Side-chain swaps in a minibinder for a nuclear transport factor 2 family protein

The target is a nuclear transport factor 2 family protein from Nocardioides ochotonae.

Target sequence: MTLEELLAHAEITDLVHARLHCLDTKDWDRYGGFHTRDVVSRTWGDFPDDSAAAAAVVGRDALVAAVRTALGGPVPVTTVHRVQLADLRVTSSTTAEGTWSMEDRLWWEHADGLEHLHGWGHHQETYRLEDTWLVASRTLQRTRVERTPGYFDHLETSV

Starting minibinder sequence: GRTLLRPKTIDIEDPDEEEVYVVAVKNEGNVIWVFVEYKPNGEVDVTVFRQDIDTGAMSNDTDDIDVDVEVVDGEIIVEIFKLN

Predicted complex (target, then binder):
Amino acid sequence: MTLEELLAHAEITDLVHARLHCLDTKDWDRYGGFHTRDVVSRTWGDFPDDSAAAAAVVGRDALVAAVRTALGGPVPVTTVHRVQLADLRVTSSTTAEGTWSMEDRLWWEHADGLEHLHGWGHHQETYRLEDTWLVASRTLQRTRVERTPGYFDHLETSV
Amino acid sequence: GRTLLRPKTIDIEDPDEEEVYVVAVKNEGNVIWVFVEYKPNGEVDVTVFRQDIDTGAMSNDTDDIDVDVEVVDGEIIVEIFKLN
Repeated sequence: MTLEELLAHAEITDLVHARLHCLDTKDWDRYGGFHTRDVVSRTWGDFPDDSAAAAAVVGRDALVAAVRTALGGPVPVTTVHRVQLADLRVTSSTTAEGTWSMEDRLWWEHADGLEHLHGWGHHQETYRLEDTWLVASRTLQRTRVERTPGYFDHLETSV
Repeated sequence: GRTLLRPKTIDIEDPDEEEVYVVAVKNEGNVIWVFVEYKPNGEVDVTVFRQDIDTGAMSNDTDDIDVDVEVVDGEIIVEIFKLN
């Protein structure tokens, strides 16, 4: 491993942590800037079937709008994302690939109580060096989800 | 016919700027995601995803879910329908 590759490892690790910190603190002004303009984001993908690629959110602005819609608003969703490096490979002077073991916890409150989701899975990501290392693609592969029955009700109409 | 499931109204922040607006609506066992790419000329490009709540699986259902999107008086009105 070269010195340039070691520096890329450190910078990409910082990128991944900073991105998730901004997500958890709802720093939408900074969150988008961790991604390439043409970022491709898949909330999930089925191993080994890549048919879910057709459902990718494409573009930095679309990604920010989606996460802000899901987590922000008058009923805030509190989030905690934790990751552990599983594999990180620098594939060229400007590209890299990473797999991160991921665990998250999400909460929100409504009049009838607390709803929550606890999830486990992997982030499979690619990175591209522009002025700095950025996330170029990501896929969340869920291995287990535990949630309260009403977790998604913050997205329902008033009926 | 068709039955309106959920009307959503989004304020356009800057009518002179291109921007992506998103609504998400739970309907039965799915979350319906509507992405509206707003253009300064008032045109919109709409993409619709359906996400299974239990598995998280998403599909591009732009042609399969009946969604009307209109730009009226600085607002985007998104109407999602169920076919009868």

Every structure and binding outcome here comes from computational prediction, and none has been measured.

With the starting binder as our baseline, is K26L an improvement or a regression in terms of binding?

Prediction: A large regression. K26, on the binder's second strand, lies against target F152, L155 and E156, forms a salt bridge with D153, and shares a backbone hydrogen bond with L155. With leucine there, the binder cannot be placed reliably on the target. Leucine offers hydrocarbon but no positive charge, so losing the salt bridge is a likely cause. K26 stays.

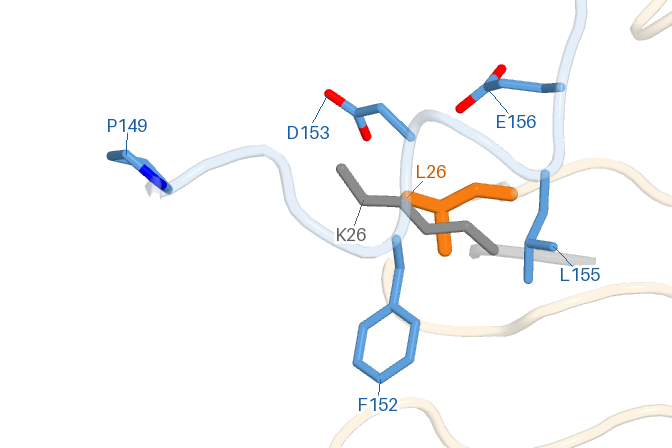
K26L beside target F152, D153, L155 and E156, with the old side chain gray, the new one orange and the target's residues blue. Each close-up shows one of several predicted models, with close polar atoms joined by dashes; the discussion ignores those that don't recur across predictions.

What does F49L do to affinity for the target?

Prediction: It raises it. F49, on the binder's fourth strand, rests on target A55 and A56, whereas leucine only grazes A54, A56 and V57. Elsewhere, binder R6 stops packing against target T157, and binder V22 loses its backbone hydrogen bond to target T69. These thinner contacts do not explain the gain. F49L enters the baseline.

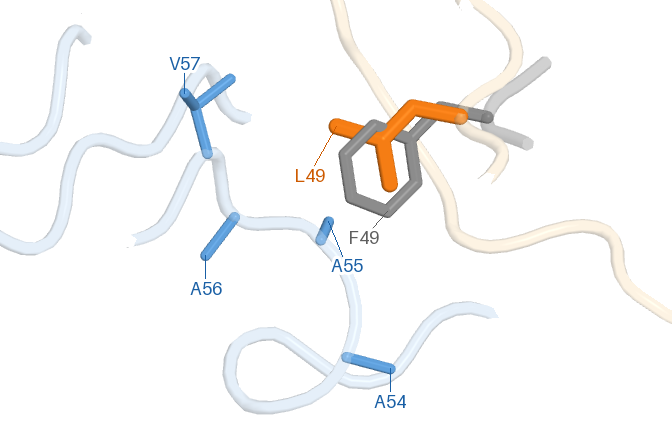
F49L with target A54, A55, A56 and V57.

Can you tell me how binding shifts, if at all, with L49V?

Prediction: It shifts downward. Where leucine brushes target A54, A56 and V57, the shorter valine brushes only A56. Binder M58 gains packing against target T43 and A55, and binder R6 gains a hydrogen bond to the backbone of target L155, without making up the difference. Leucine may suit this target loop by reaching farther than valine with less bulk than phenylalanine. We keep L49.

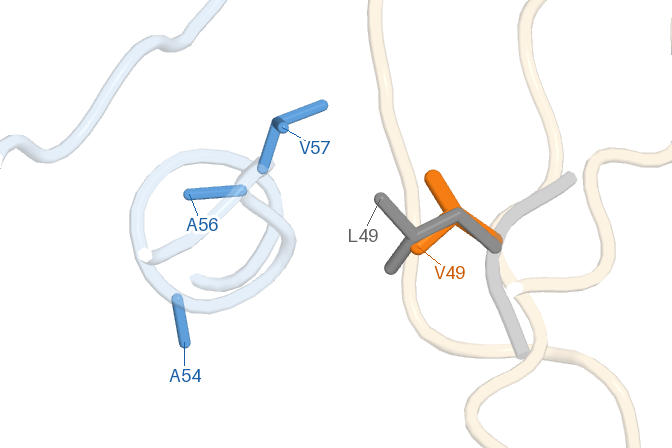
L49V with target A54, A56 and V57.

Would the binder bind better or worse after D54Y?

Prediction: Far worse. D54 sits in a binder loop and makes a salt bridge with target R147. The tyrosine design has no dependable bound arrangement. A large neutral ring replaces a small acid, which suggests that charge pairing with the arginine matters, although the bulk could also hurt. D54 remains.

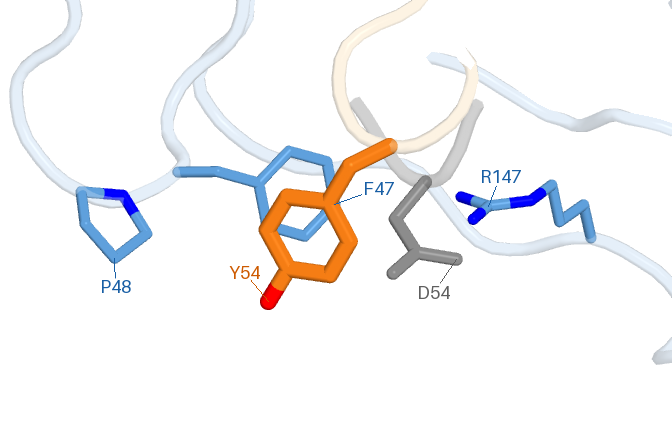
D54Y with target F47, P48 and R147.

Will I53E let the binder engage the target more strongly?

Prediction: Yes, more strongly. In the same binder loop, I53 leans on target F152. Glutamate preserves that contact and adds both a salt bridge and a backbone hydrogen bond to target R147. It probably suits this spot because its carbon stem can lie against the aromatic ring while its acidic tip meets the arginine. The baseline now carries F49L and I53E.

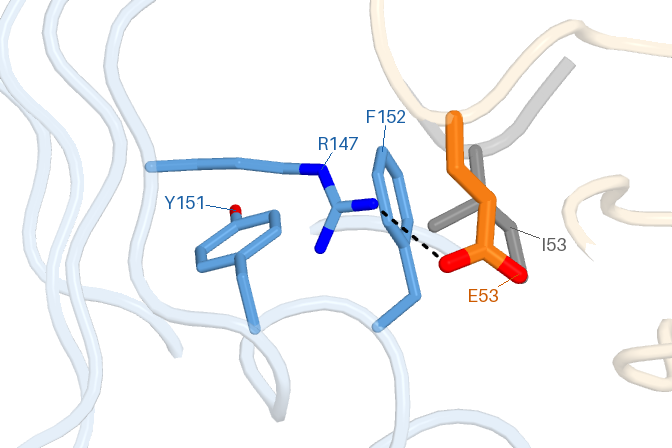
I53E with target R147, Y151 and F152.

Is the V22S design an improvement or a regression over that baseline?

Prediction: A severe regression. V22, on the binder's second strand, nestles against A65 and T69 of a target helix. With serine, no convincing complex emerges. Serine is smaller and polar, so it plausibly gives up nonpolar packing while putting a hydroxyl where it is poorly satisfied. The swap is dropped.

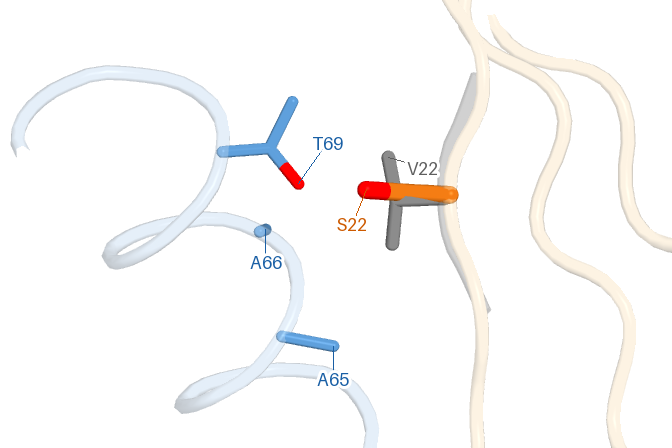
V22S, laid onto the earlier design's pose, with target A65, A66 and T69.

What happens to affinity for the target with M58I?

Prediction: It falls sharply. In the baseline, M58 on the binder's fifth strand pairs backbone to backbone with target T43, itself in a strand. The isoleucine design finds no reliable placement. Since the old contact uses the main chain, it does not directly explain the loss, though branching close to the backbone might disturb the pairing. M58 is retained.

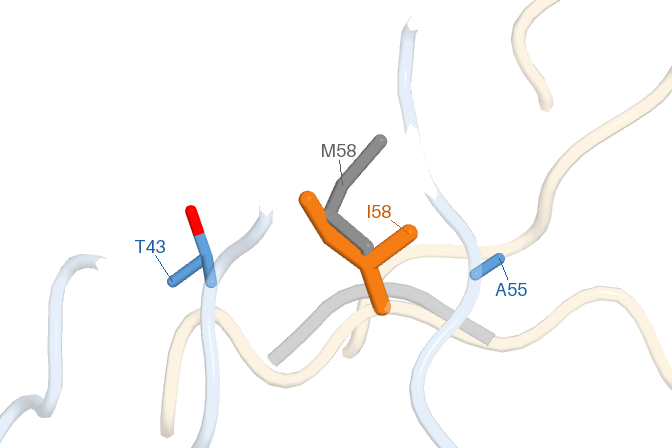
M58I, laid onto the earlier design's pose, with target T43 and A55.

How does binding shift, if at all, with N60Q?

Prediction: It shifts a long way downward. N60, in a binder loop, lightly touches target A55, and glutamine holds no consistent contact with the target. The same amide on a longer stem may fit less well, but so faint a contact hardly accounts for so large a drop. The baseline keeps N60.

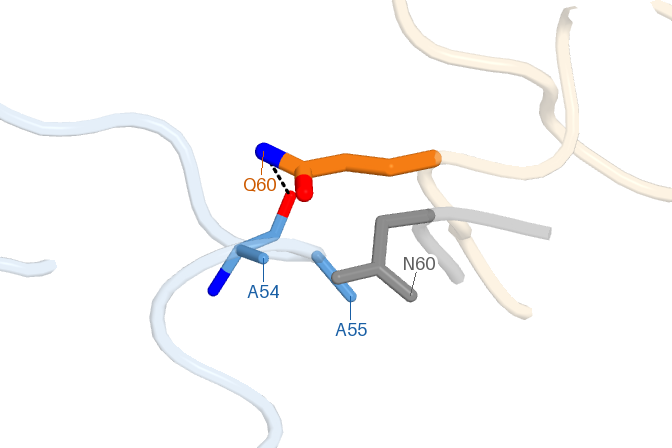
N60Q with target A54 and A55.

Would you expect better or worse binding after G56L?

Prediction: Better. G56, on the binder's fifth strand, has no side chain and only skims target T43. Leucine reaches target L117, R142, V145 and F152, although binder A24 loses its contact with target L155. Covering this largely hydrophobic patch, which may include the stem of the arginine, is the likely source of the gain. G56L joins F49L and I53E in the baseline.

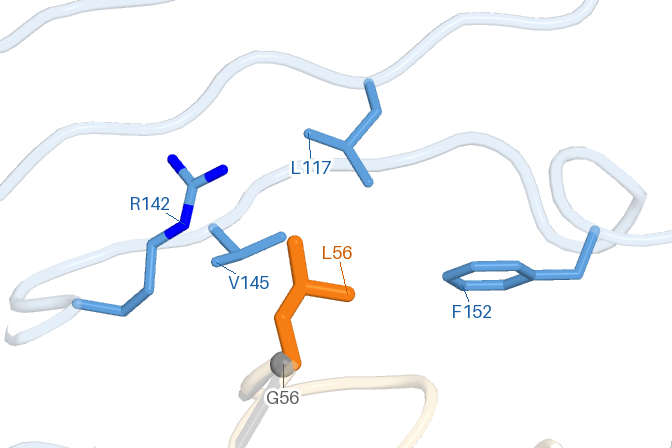
G56L with target L117, R142, V145 and F152.

Will A57E give the binder a stronger hold on the target?

Prediction: No, a much weaker one. A57, on the binder's fifth strand, sits against target W44, and glutamate does too, so the contacts alone leave the result unexplained. One reading is that a longer, charged side chain is costly to bury beside the tryptophan ring, where a methyl group fits easily. A57 stays.

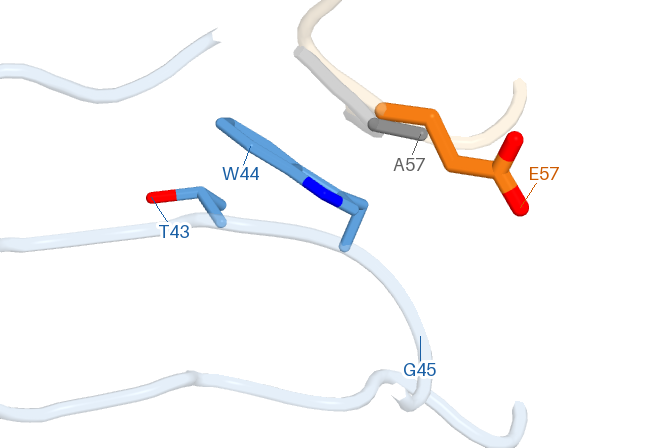
A57E with target T43, W44 and G45.

For binding, does F35M count as an improvement or a regression?

Prediction: A regression. F35, on the binder's third strand, covers target V57, A62 and A66. Methionine instead meets target A65, R68 and T69, and the binder shifts position. Binder V20 trades target D61 and A62 for R68, and binder L5 reaches target S158. Binder R6 gains packing against target E156 but loses its hydrogen bond to L155. The rigid ring seems to seat the binder in a way that flexible methionine does not. We keep F35.

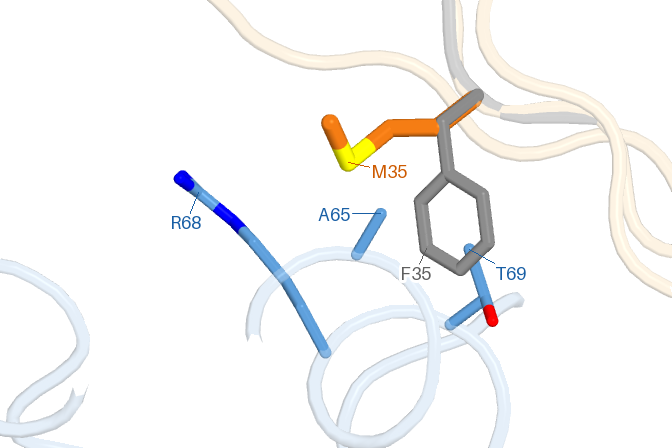
F35M, with the old binder laid onto the new pose, beside target A65, R68 and T69.

What does A57Y do to affinity?

Prediction: It lowers it greatly. The binder's alanine fits against target W44, but with tyrosine the binder's placement becomes uncertain. An aromatic neighbor does not guarantee room for ring stacking. Since glutamate and tyrosine differ in chemistry yet both exceed alanine in size, limited space is a reasonable inference. The baseline is unchanged.

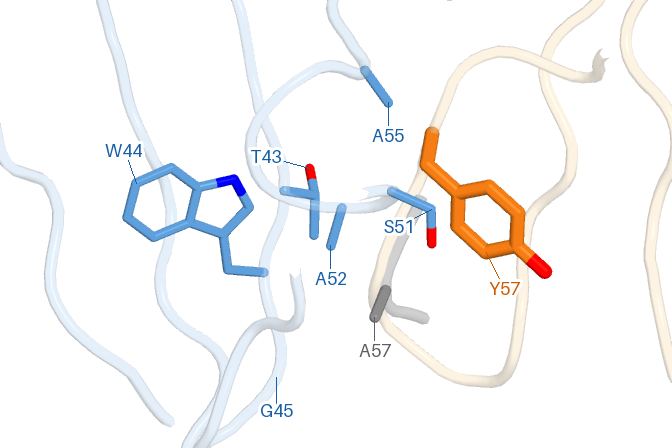
A57Y, laid onto the earlier design's pose, with target T43, W44, G45, S51, A52 and A55.

Could you say which way binding moves, if at all, with V20L?

Prediction: It moves steeply downward. V20, on the binder's second strand, contacts D61, A62 and A65 along the target helix. The leucine design yields no trustworthy bound structure. Both side chains are hydrophobic, so shape is the probable issue, with leucine's extra length crowding the helix. V20 remains.

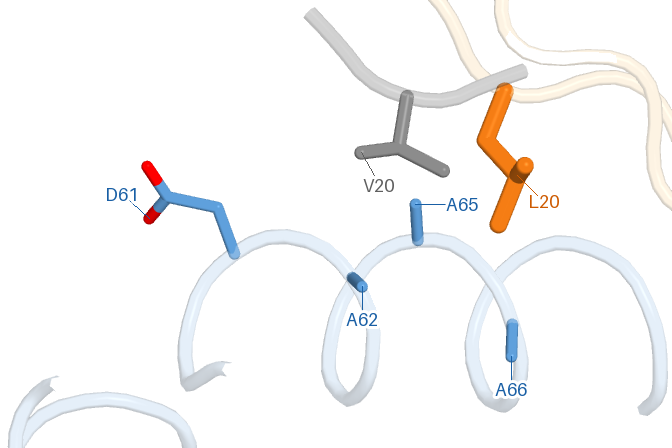
V20L with target D61, A62, A65 and A66.

Does the binder bind better or worse after E53G?

Prediction: Much worse. Glycine keeps the binder loop's backbone hydrogen bond to target R147, but loses the salt bridge and the packing against target F152. Farther away, binder R6 and M58 lose their hydrogen bonds to target L155 and T43, respectively, and binder L56 parts from target R142. The glutamate side chain appears to steady more than its own surroundings. E53 stays.

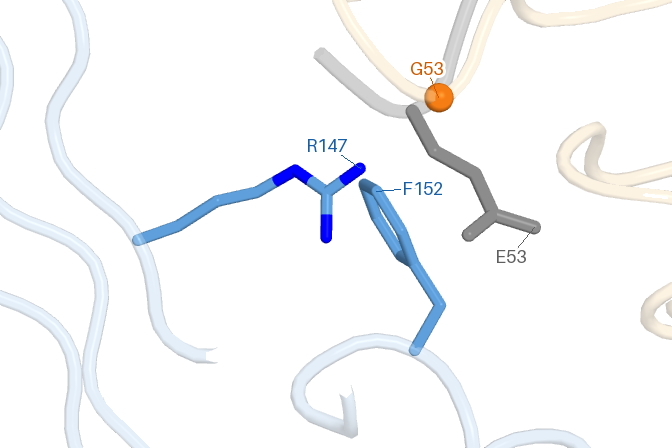
E53G with target R147 and F152.

Will E53N let the binder engage the target more strongly?

Prediction: No, far less strongly. Asparagine preserves both the backbone hydrogen bond to target R147 and the contact with target F152, but its neutral amide cannot form the salt bridge. Binder R6 also loses its hydrogen bond to target L155. Isoleucine, glycine and asparagine all trail glutamate here, which points to the negative charge as its main advantage. The swap is not kept.

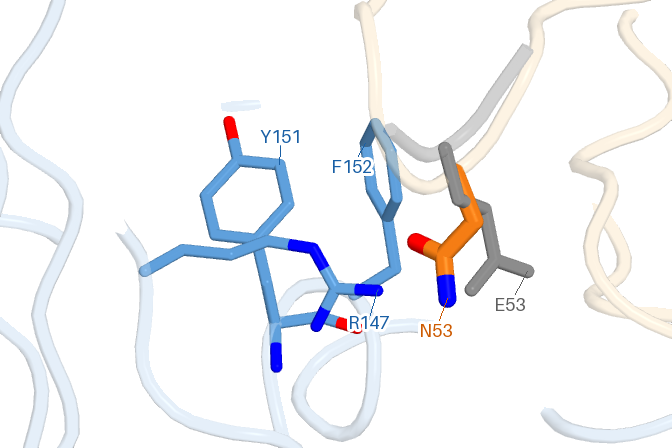
E53N with target R147, Y151 and F152.

The best design overall carries F49L, I53E and G56L. It is predicted to bind far better than the starting binder, and its interface is modelled with confidence.

Final sequence: GRTLLRPKTIDIEDPDEEEVYVVAVKNEGNVIWVFVEYKPNGEVDVTVLRQDEDTLAMSNDTDDIDVDVEVVDGEIIVEIFKLN

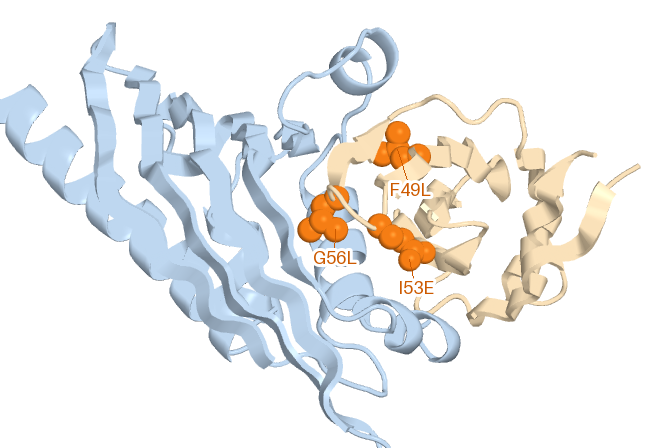
The whole final complex, with the target pale blue, the binder pale orange, and the side chains changed by F49L, I53E and G56L as orange spheres.

So what does this target want from a binder? The predictions favor complementary charges around target F152: acidic binder residues E53 and D54 for target R147, and basic binder K26 for target D153. They also favor a hydrophobic side chain, here leucine, at binder position 56 to cover target L117, R142, V145 and F152.

Along the target helix from D61 to T69, they favor closely fitted nonpolar groups, with valines at binder positions 20 and 22 and phenylalanine at 35. Elsewhere they prefer a small alanine at binder position 57 against target W44, methionine at 58 where the backbone pairs with target T43, and leucine at 49 and asparagine at 60 near target A55.

The predictions argue against neutralizing binder positions 26, 53 or 54, adding bulk at 20 or 57, putting a small polar group at 22, or trading the ring at 35 for a flexible chain. Even mild-looking swaps such as L49V, M58I and N60Q weaken predicted binding, so length and branching deserve as much care as charge.